Student: The target is a bacterial DUF493 domain-containing protein, or possibly one domain of it: MNKENNINKAPNPEEFYKKLHTQLEDHHNFPEDYTFKFIIENNPSLLTDIYKVFDETKNTFSTRESSNGKYISCTIVAFVLDAEHVIRLYKETAKIDGVIML

The starting binder is a nanobody: QVQLVESGGGLVQAGGSLRLSCAASRRRAIFGVVAWFRQAPGKEREFVAKIEWGSGSTTYGDSVKGRFTISRDNAEYLVYLQMDSLKPEDTAVYYCAARRFANDPTAEEFFAYWGQGTQVTVSS

Predicted starting complex, target first:
């Protein structure tokens, strides 16, 4: 399977997260609810892995299957403390093989 | 949260041109990929074009290759869809969509942020 579709393979992931950090500080008034969106293959163990990442937060977790049943769309509205908290949650989720970050 | 806003839709004769624009509700919003989709009456939503912001790399749906051009304005944080040689079959609501992270998929479920759509009508 070709890994070119893995969004965690940016050529310089630290530079990407540095830019994201600046944008988060410019566009948000933390602490606040932040919406995370992920796509996974239709595999319940991947859902469990994502739940564990977000268990530290007060959150609402919802899922929807794609029309062909191949994927699950995950939407997590989590109360986050600051931009660093958002970035850490993204980085922890990125460690899960098979999660596509949106 | 960030919202996308399309503009530039309207009525045009076949063979004509239109340029659509897509802007974020927040200044200097950064997305990894911005795309256009369209939905004609009675049809499923279809991928039109995408641009990867960092690289400038573009991808087009087969039905629009050679006629449509997606581009970006880095200074204004805008994405455009230039539509040339328009046909009645291009009549649809056009949606701007985006995701924060760079990747290749073009199916609509891989896009997290959406505009409300702008109508394009091409008369014969």
């Amino acid at each position: 399977m070709n890994k070119e579709n893995n969004i965690n393979k940016a050529p310089n992931p630290e530079e990407f997260y540095k830019k994201l950090h600046t944008q988060l500080e410019d566009h948000h008034n933390f602490p606040e609810d932040y919406t995370f969106k992920f796509i996974i293959e239709n595999n319940p163990s991947l859902l469990t892995d994502i739940y564990k990442v977000f268990d530290e937060t007060k959150n609402t977790f919802s899922t929807r299957e794609s029309s062909n049943g191949k994927y699950i769309s995950c939407t997590i509205v989590a109360f986050v403390l600051d931009a660093e908290h958002v970035i850490r949650l993204y980085k922890e989720t990125a460690k899960i093989d098979g999660v596509i970050m949106l | 949260q960030v919202q996308l806003v399309e503009s530039g839709g309207g009525l045009v004769q076949a063979g004509g041109s239109l340029r659509l624009s897509c802007a974020a509700s927040r200044r200097r919003a950064i997305f990894g990929v911005v795309a256009w989709f369209r939905q004609a009456p009675g049809k499923e939503r279809e991928f039109v074009a995408k641009i990867e912001w960092g690289s400038g790399s573009t991808t087009y749906g087969d039905s629009v290759k050679g006629r449509f051009t997606i581009s970006r304005d880095n200074a204004e944080y805008l994405v455009y869809l230039q539509m040339d040689s328009l046909k009645p079959e291009d009549t649809a609501v056009y949606y701007c969509a985006a995701r924060r992270f760079a990747n290749d998929p073009t199916a609509e479920e891989f896009f997290a942020y959406w505009g409300q759509g702008t109508q394009v009508t091409v008369s014969s």

Where do they meet?

Tutor: The target offers a helical patch around F16, K19, L20, Q23, H27 and Y90, a strand surface including K37, I39 and Y71, and the tail residues I100, M101 and L102. The nanobody reaches these with its CDR1 and CDR3 loops. Numbering is sequential along each chain, with no antibody scheme. All structures and outcomes here are predictions, and real binding may differ.

Student: The first mutant changes the binder's CDR3: R to V at position 100, F to W at 101 and A to D at 112. What happens?

Tutor: R100 touches target L20 and hydrogen-bonds to Q23. F101 nestles among target I7, F16, Y90, M101 and L102, while A112 meets target K37 and L102. Computed binding goes down sharply from the starting design, our running best. No reliable pose emerges, so the replacements cannot be judged separately.

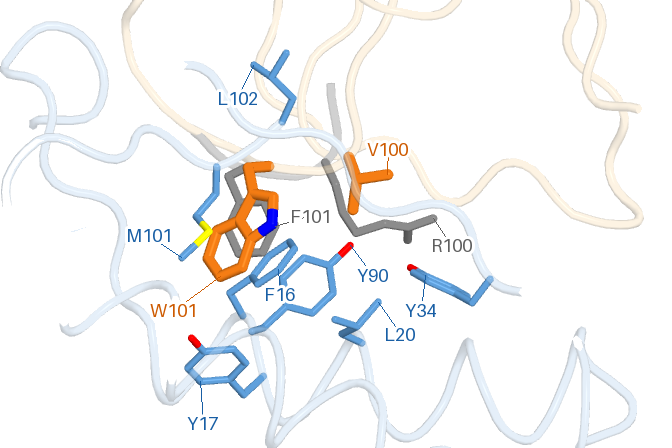
F101W and R100V near target F16, L20, Y90 and L102, with old side chains gray, new ones orange and target residues blue. Throughout, dashed lines are the polar contacts of just the one model drawn; the description keeps to bonds found in a majority of the models.

Student: What about A to H at position 29, I to E at 30, F to V at 101 and N to D at 103?

Tutor: In CDR1, A29 grazes target Q23 and H27, and I30 rests on K19 and Q23. F101 fills its hydrophobic pocket, and N103 brushes target N5, I100 and M101. Computed binding goes down a long way, leaving the pose uncertain. Lost nonpolar packing at binder positions 30 and 101 may contribute.

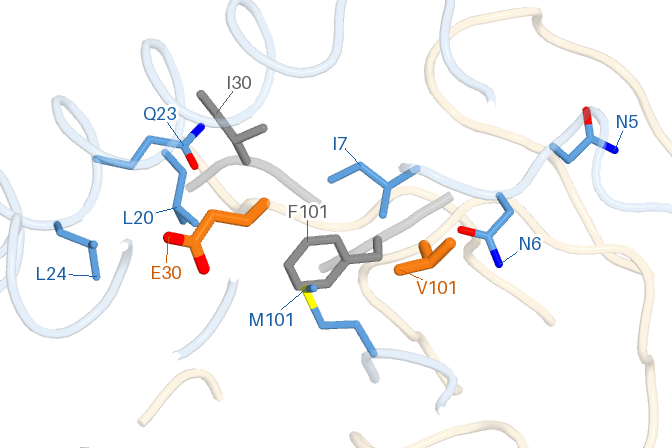
F101V and I30E with target I7, L20, Q23 and M101.

Student: And A to E at position 29, R to S at 99, F to E at 101 and F to Y at 110?

Tutor: Besides A29's light touch and F101's pocket, this involves R99, against target L102, and F110, against target I39, Y71 and I100. Computed binding goes down, with no dependable pose. Burying glutamate among nonpolar residues is usually costly, though any of these replacements could matter.

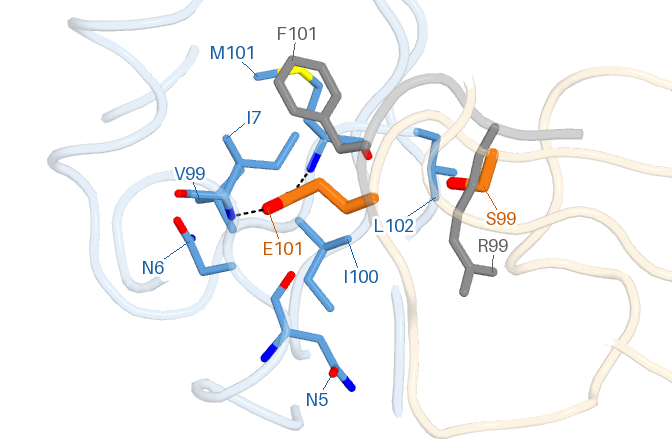
F101E and R99S with target I7, I100, M101 and L102.

Student: What does F to W at position 110 do alone?

Tutor: From the running best, where F110 sits on target I39, Y71 and I100, computed binding goes down. The new contacts are unclear, but the spot may be sized for phenylalanine, making tryptophan too bulky.

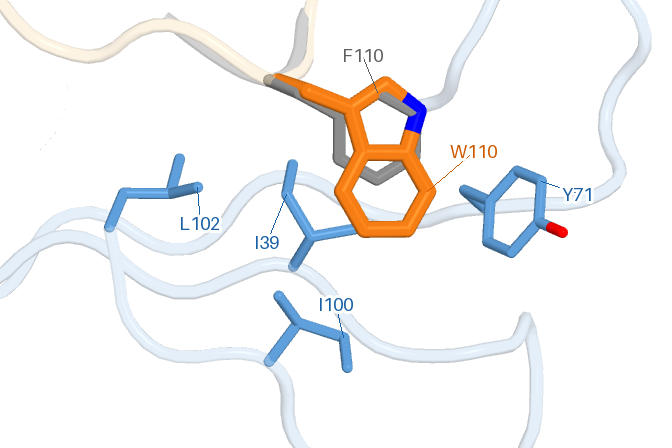
F110W with target I39, Y71, I100 and L102.

Student: And F to Y at position 101?

Tutor: That adds just a hydroxyl to the ring lying among target F16, Y90, M101 and L102. Computed binding goes down steeply, and no pose is trustworthy. I infer a closely fitted pocket with little room or hydrogen bonding for that hydroxyl.

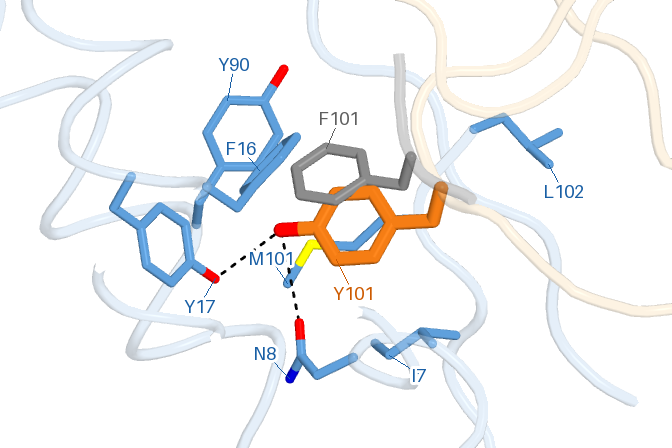
F101Y with target F16, Y17, Y90, M101 and L102.

Student: How about N to W at position 103?

Tutor: N103 only skims target N5, I100 and M101. With tryptophan, computed binding goes down and the placement is uncertain. Those faint contacts don't explain the loss.

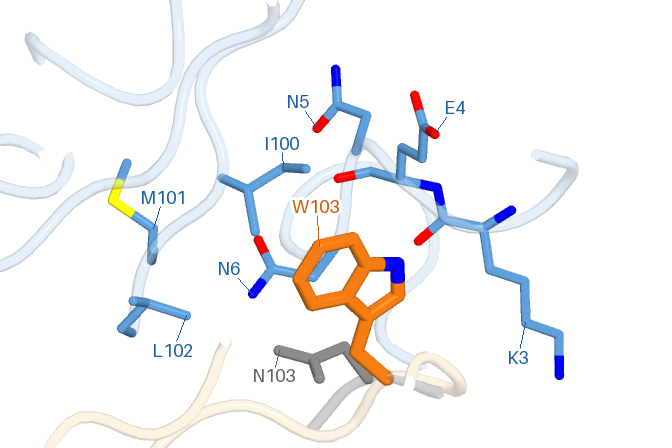
N103W with target N5, N6, I100 and M101.

Student: Take R to N at position 26, R to K at 100 and F to L at 101.

Tutor: R26, in CDR1, leans on target H27 and hydrogen-bonds to its backbone. R100 meets target L20 and Q23, and F101 occupies the pocket. Computed binding goes down heavily, without a credible pose. Leucine stays hydrophobic but lacks the flat ring, which is one possible cause.

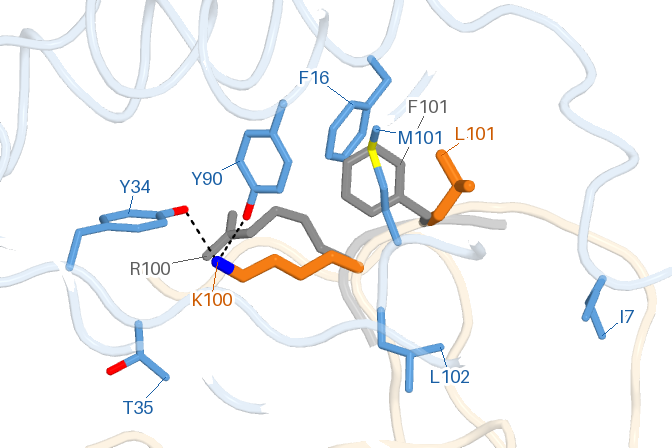
F101L and R100K with target F16, Y34, Y90 and L102.

Student: What if F to L at position 101 comes with P to I at 105?

Tutor: F101 is in the pocket, whereas P105 makes no lasting contact. Again computed binding goes down sharply, with no settled pose. The shared leucine is the natural suspect, though removing proline could also alter the loop.

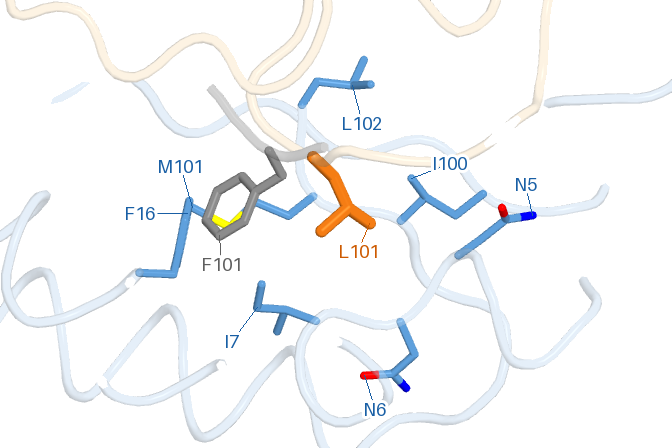
F101L with target I7, F16, M101 and L102.

Student: What about W to T at position 53 and R to L at 100?

Tutor: W53, in CDR2, has no stable contact, and R100 touches target L20 and bonds to Q23. Computed binding goes up, making this mutant the running best. T53 stays clear of the target, while binder L100 gives up the hydrogen bond and lies against target L20 and Y90. Leucine probably suits those nonpolar neighbors, although an indirect effect from T53 remains possible.

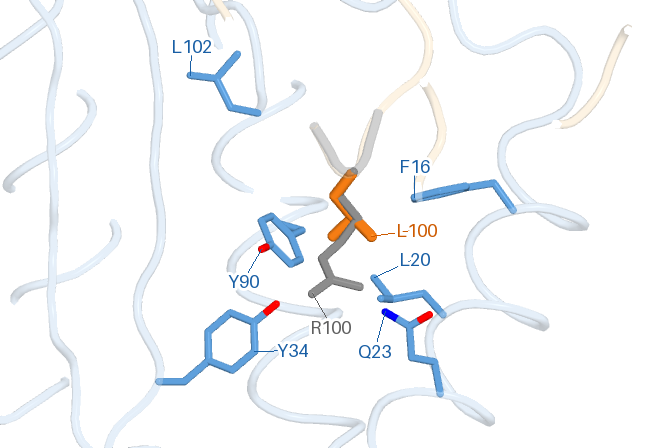
R100L with target L20, Q23 and Y90.

Student: Building on that, P to Y at position 105?

Tutor: P105 now just grazes target I100. Computed binding goes up, and tyrosine joins the running best. Its ring settles against target I100, probably covering more hydrophobic surface. The gain comes even though binder L100 loses target L20, and binder N103 loses a hydrogen bond to the target M101 backbone.

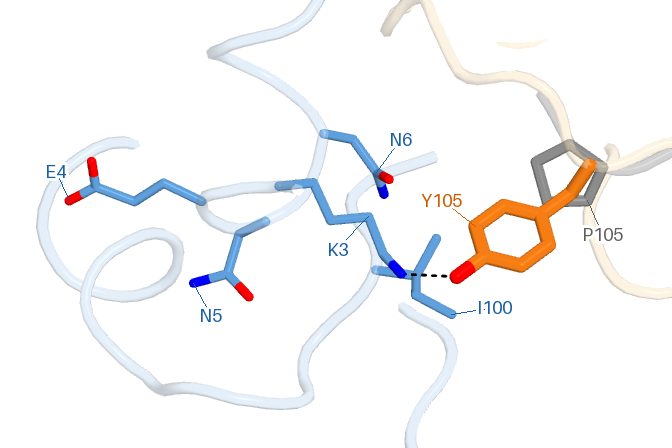
P105Y with target E4, N5 and I100.

Student: Consider R to K at position 26, F to Y at 101, N to R at 103 and E to F at 109.

Tutor: R26 holds target H27, and F101's pocket now includes target Y17. N103 brushes target K9, I100 and M101, and E109 skims target I39, S66, Y71 and L102. Computed binding goes down greatly, and the pose is unresolved. Tyrosine at 101 did similar damage alone, so this says little about the other replacements.

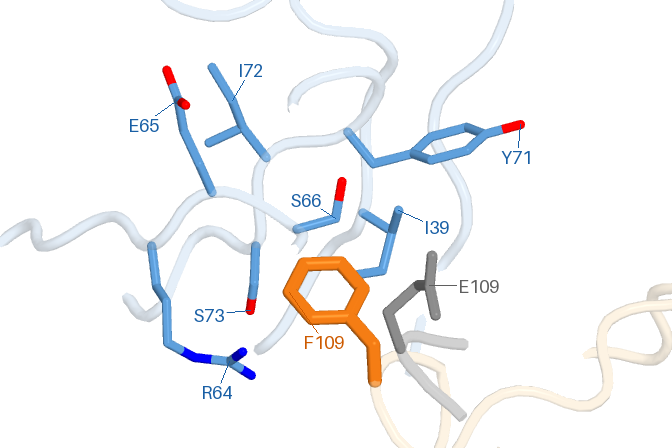
E109F with target I39, R64, S66 and Y71.

Student: And R to T at position 27 with R to Y at 28?

Tutor: In CDR1, R27's backbone hydrogen-bonds to target H27, and R28 forms a salt bridge with target D26. Computed binding stays about level, so the running best stands. T27 keeps the backbone bond and adds another hydrogen bond to H27, while Y28 trades the salt bridge for packing on H27. Binder Y105 gains a bond to target E4's backbone, and binder I30 loses its bond to target Q23. Gains and losses may simply cancel.

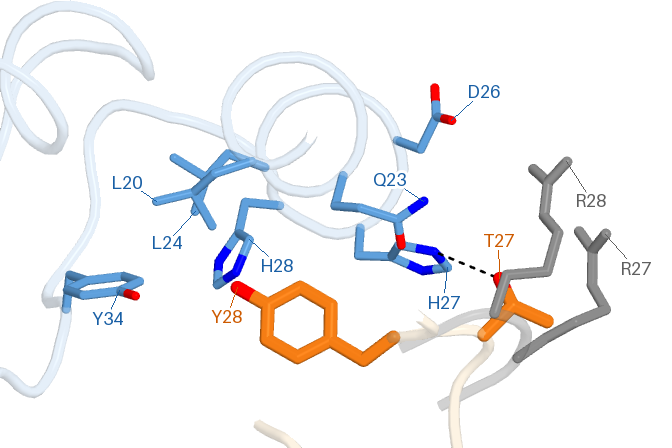
R28Y and R27T with target Q23, D26 and H27.

Student: What of Y to K at position 105 and F to K at 110?

Tutor: Both rings lie on target I100, and F110 also meets I39 and Y71. Computed binding goes down by a wide margin, with no convincing pose. Flexible, charged lysines are probably poor substitutes on this hydrophobic surface.

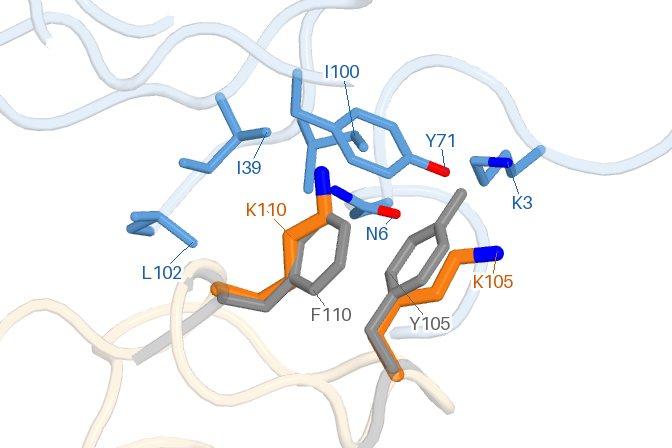
F110K and Y105K, laid onto the earlier design's pose, with target I39, Y71 and I100.

Student: How do A to V at position 29, I to F at 30 and G to S at 54 fare?

Tutor: A29 grazes target Q23 and H27, I30 lies along K19, L20 and Q23, and G54 has no steady partner. Computed binding goes up substantially, giving a new running best. V29 sits properly against Q23 and H27. F30 keeps isoleucine's contacts, restored backbone behavior aside, and also reaches target F16. S54 brushes target P11, and binder L100 regains target L20. Fuller coverage of the helix is a likely reason, but the credit cannot be divided.

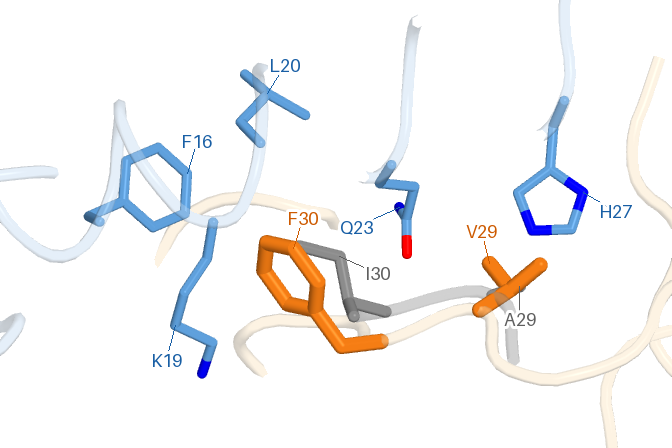
I30F and A29V with target F16, K19, L20, Q23 and H27.

Student: Then R to N at position 26, F to R at 101 and N to R at 103?

Tutor: R26 bonds to target H27, F101 fills the pocket, and N103 lightly touches target K9, I100 and M101. Computed binding goes down drastically. N26 loses contact, R101 abandons the pocket for target I7, and R103 bonds to target N5's backbone. Binder L100 shifts from target L20 to M101 and L102, while binder R27 loses target H27 and binder F110 loses target I100. Charged arginine probably cannot replace the buried ring, and the interface rearranges.

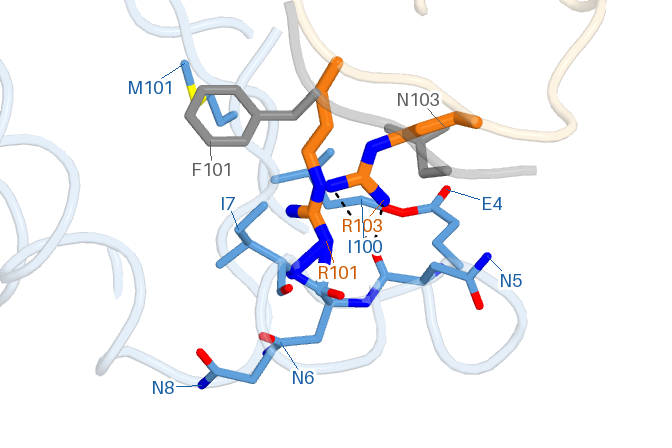
F101R and N103R with target N5, I7 and M101.

Student: What about V to F at position 29, Y to F at 105, E to F at 109 and A to V at 112?

Tutor: V29 rests on target Q23 and H27, Y105 on target I100, and A112 on target K37 and L102. E109 only skims the area around target I39 and Y71. Computed binding goes up, and all these replacements enter the running best. F29, F105 and V112 keep the same partners, while F109 spreads across target I39, R64, E65, S66, Y71, I72 and S73. Binder L100 loses target L20. The wider strand coverage plausibly drives the gain, though it isn't isolated.

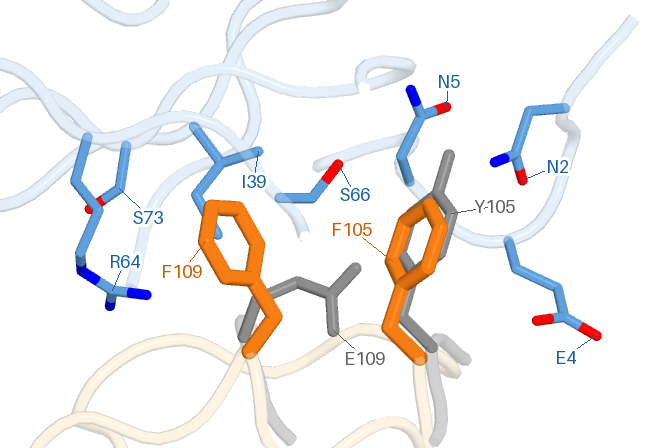
E109F and Y105F with target N5, I39, R64, S66 and S73.

Student: And F to V at position 29 with F to V at 110?

Tutor: F29 lies on target Q23 and H27, and F110 on target I39, Y71 and I100. Computed binding goes down. V29 keeps its partners, but V110 only grazes target I39 and L102, and binder F109 loses target R64, E65 and I72. Binder L100 picks up target L20, and binder F105 target Y71, without making up the difference. Valine at 110 is probably too small for the spot.

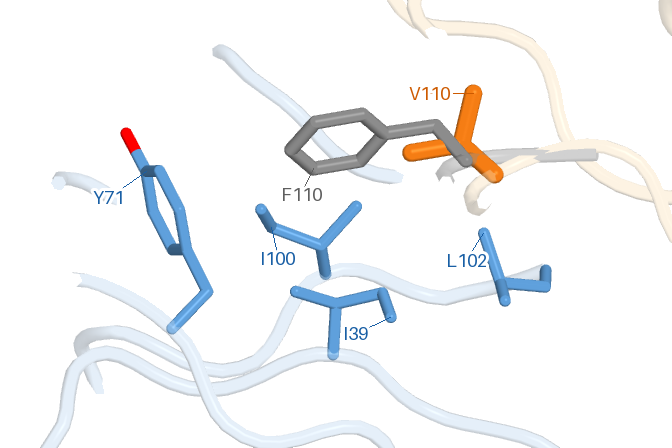
F110V with target I39, Y71, I100 and L102.

Student: Which design is best overall?

Tutor: The running best, with T53, L100, F30, S54, F29, F105, F109 and V112 as its changes. Its computed binding is far above the start, and its interface is confidently predicted: QVQLVESGGGLVQAGGSLRLSCAASRRRFFFGVVAWFRQAPGKEREFVAKIETSSGSTTYGDSVKGRFTISRDNAEYLVYLQMDSLKPEDTAVYYCAARLFANDFTAEFFFVYWGQGTQVTVSS

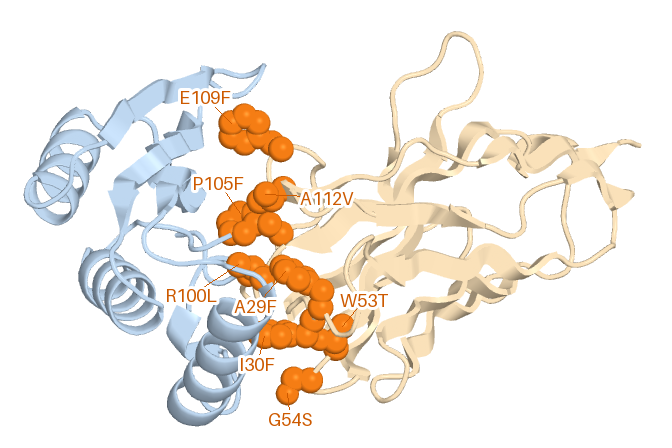
The final complex, with the target pale blue, the binder pale orange and side chains that differ from the start as orange spheres.

Student: So what does this target want from a binder?

Tutor: The predictions favor phenylalanine rings on several patches. Binder F101 belongs in the pocket of target F16, Y17, Y90, M101 and L102. Every mutant that changes it lowers computed binding, although only tyrosine is tested alone. Binder F110 suits target I39, Y71 and I100, with an aromatic residue at 105 also covering I100.

They also favor large nonpolar side chains at binder 29 and 30 along the helix, and F109 across the strands, though these arrive in groups. Binder R99 and V112 flank target L102. Polar contacts complete the final model: binder R26 and R27 bond to target H27, binder N103 to the target M101 backbone, and binder D104 pairs with target K9.

The predictions argue against charge on the hydrophobic patches, any departure from phenylalanine at binder 101 or 110, and tryptophan at binder 103.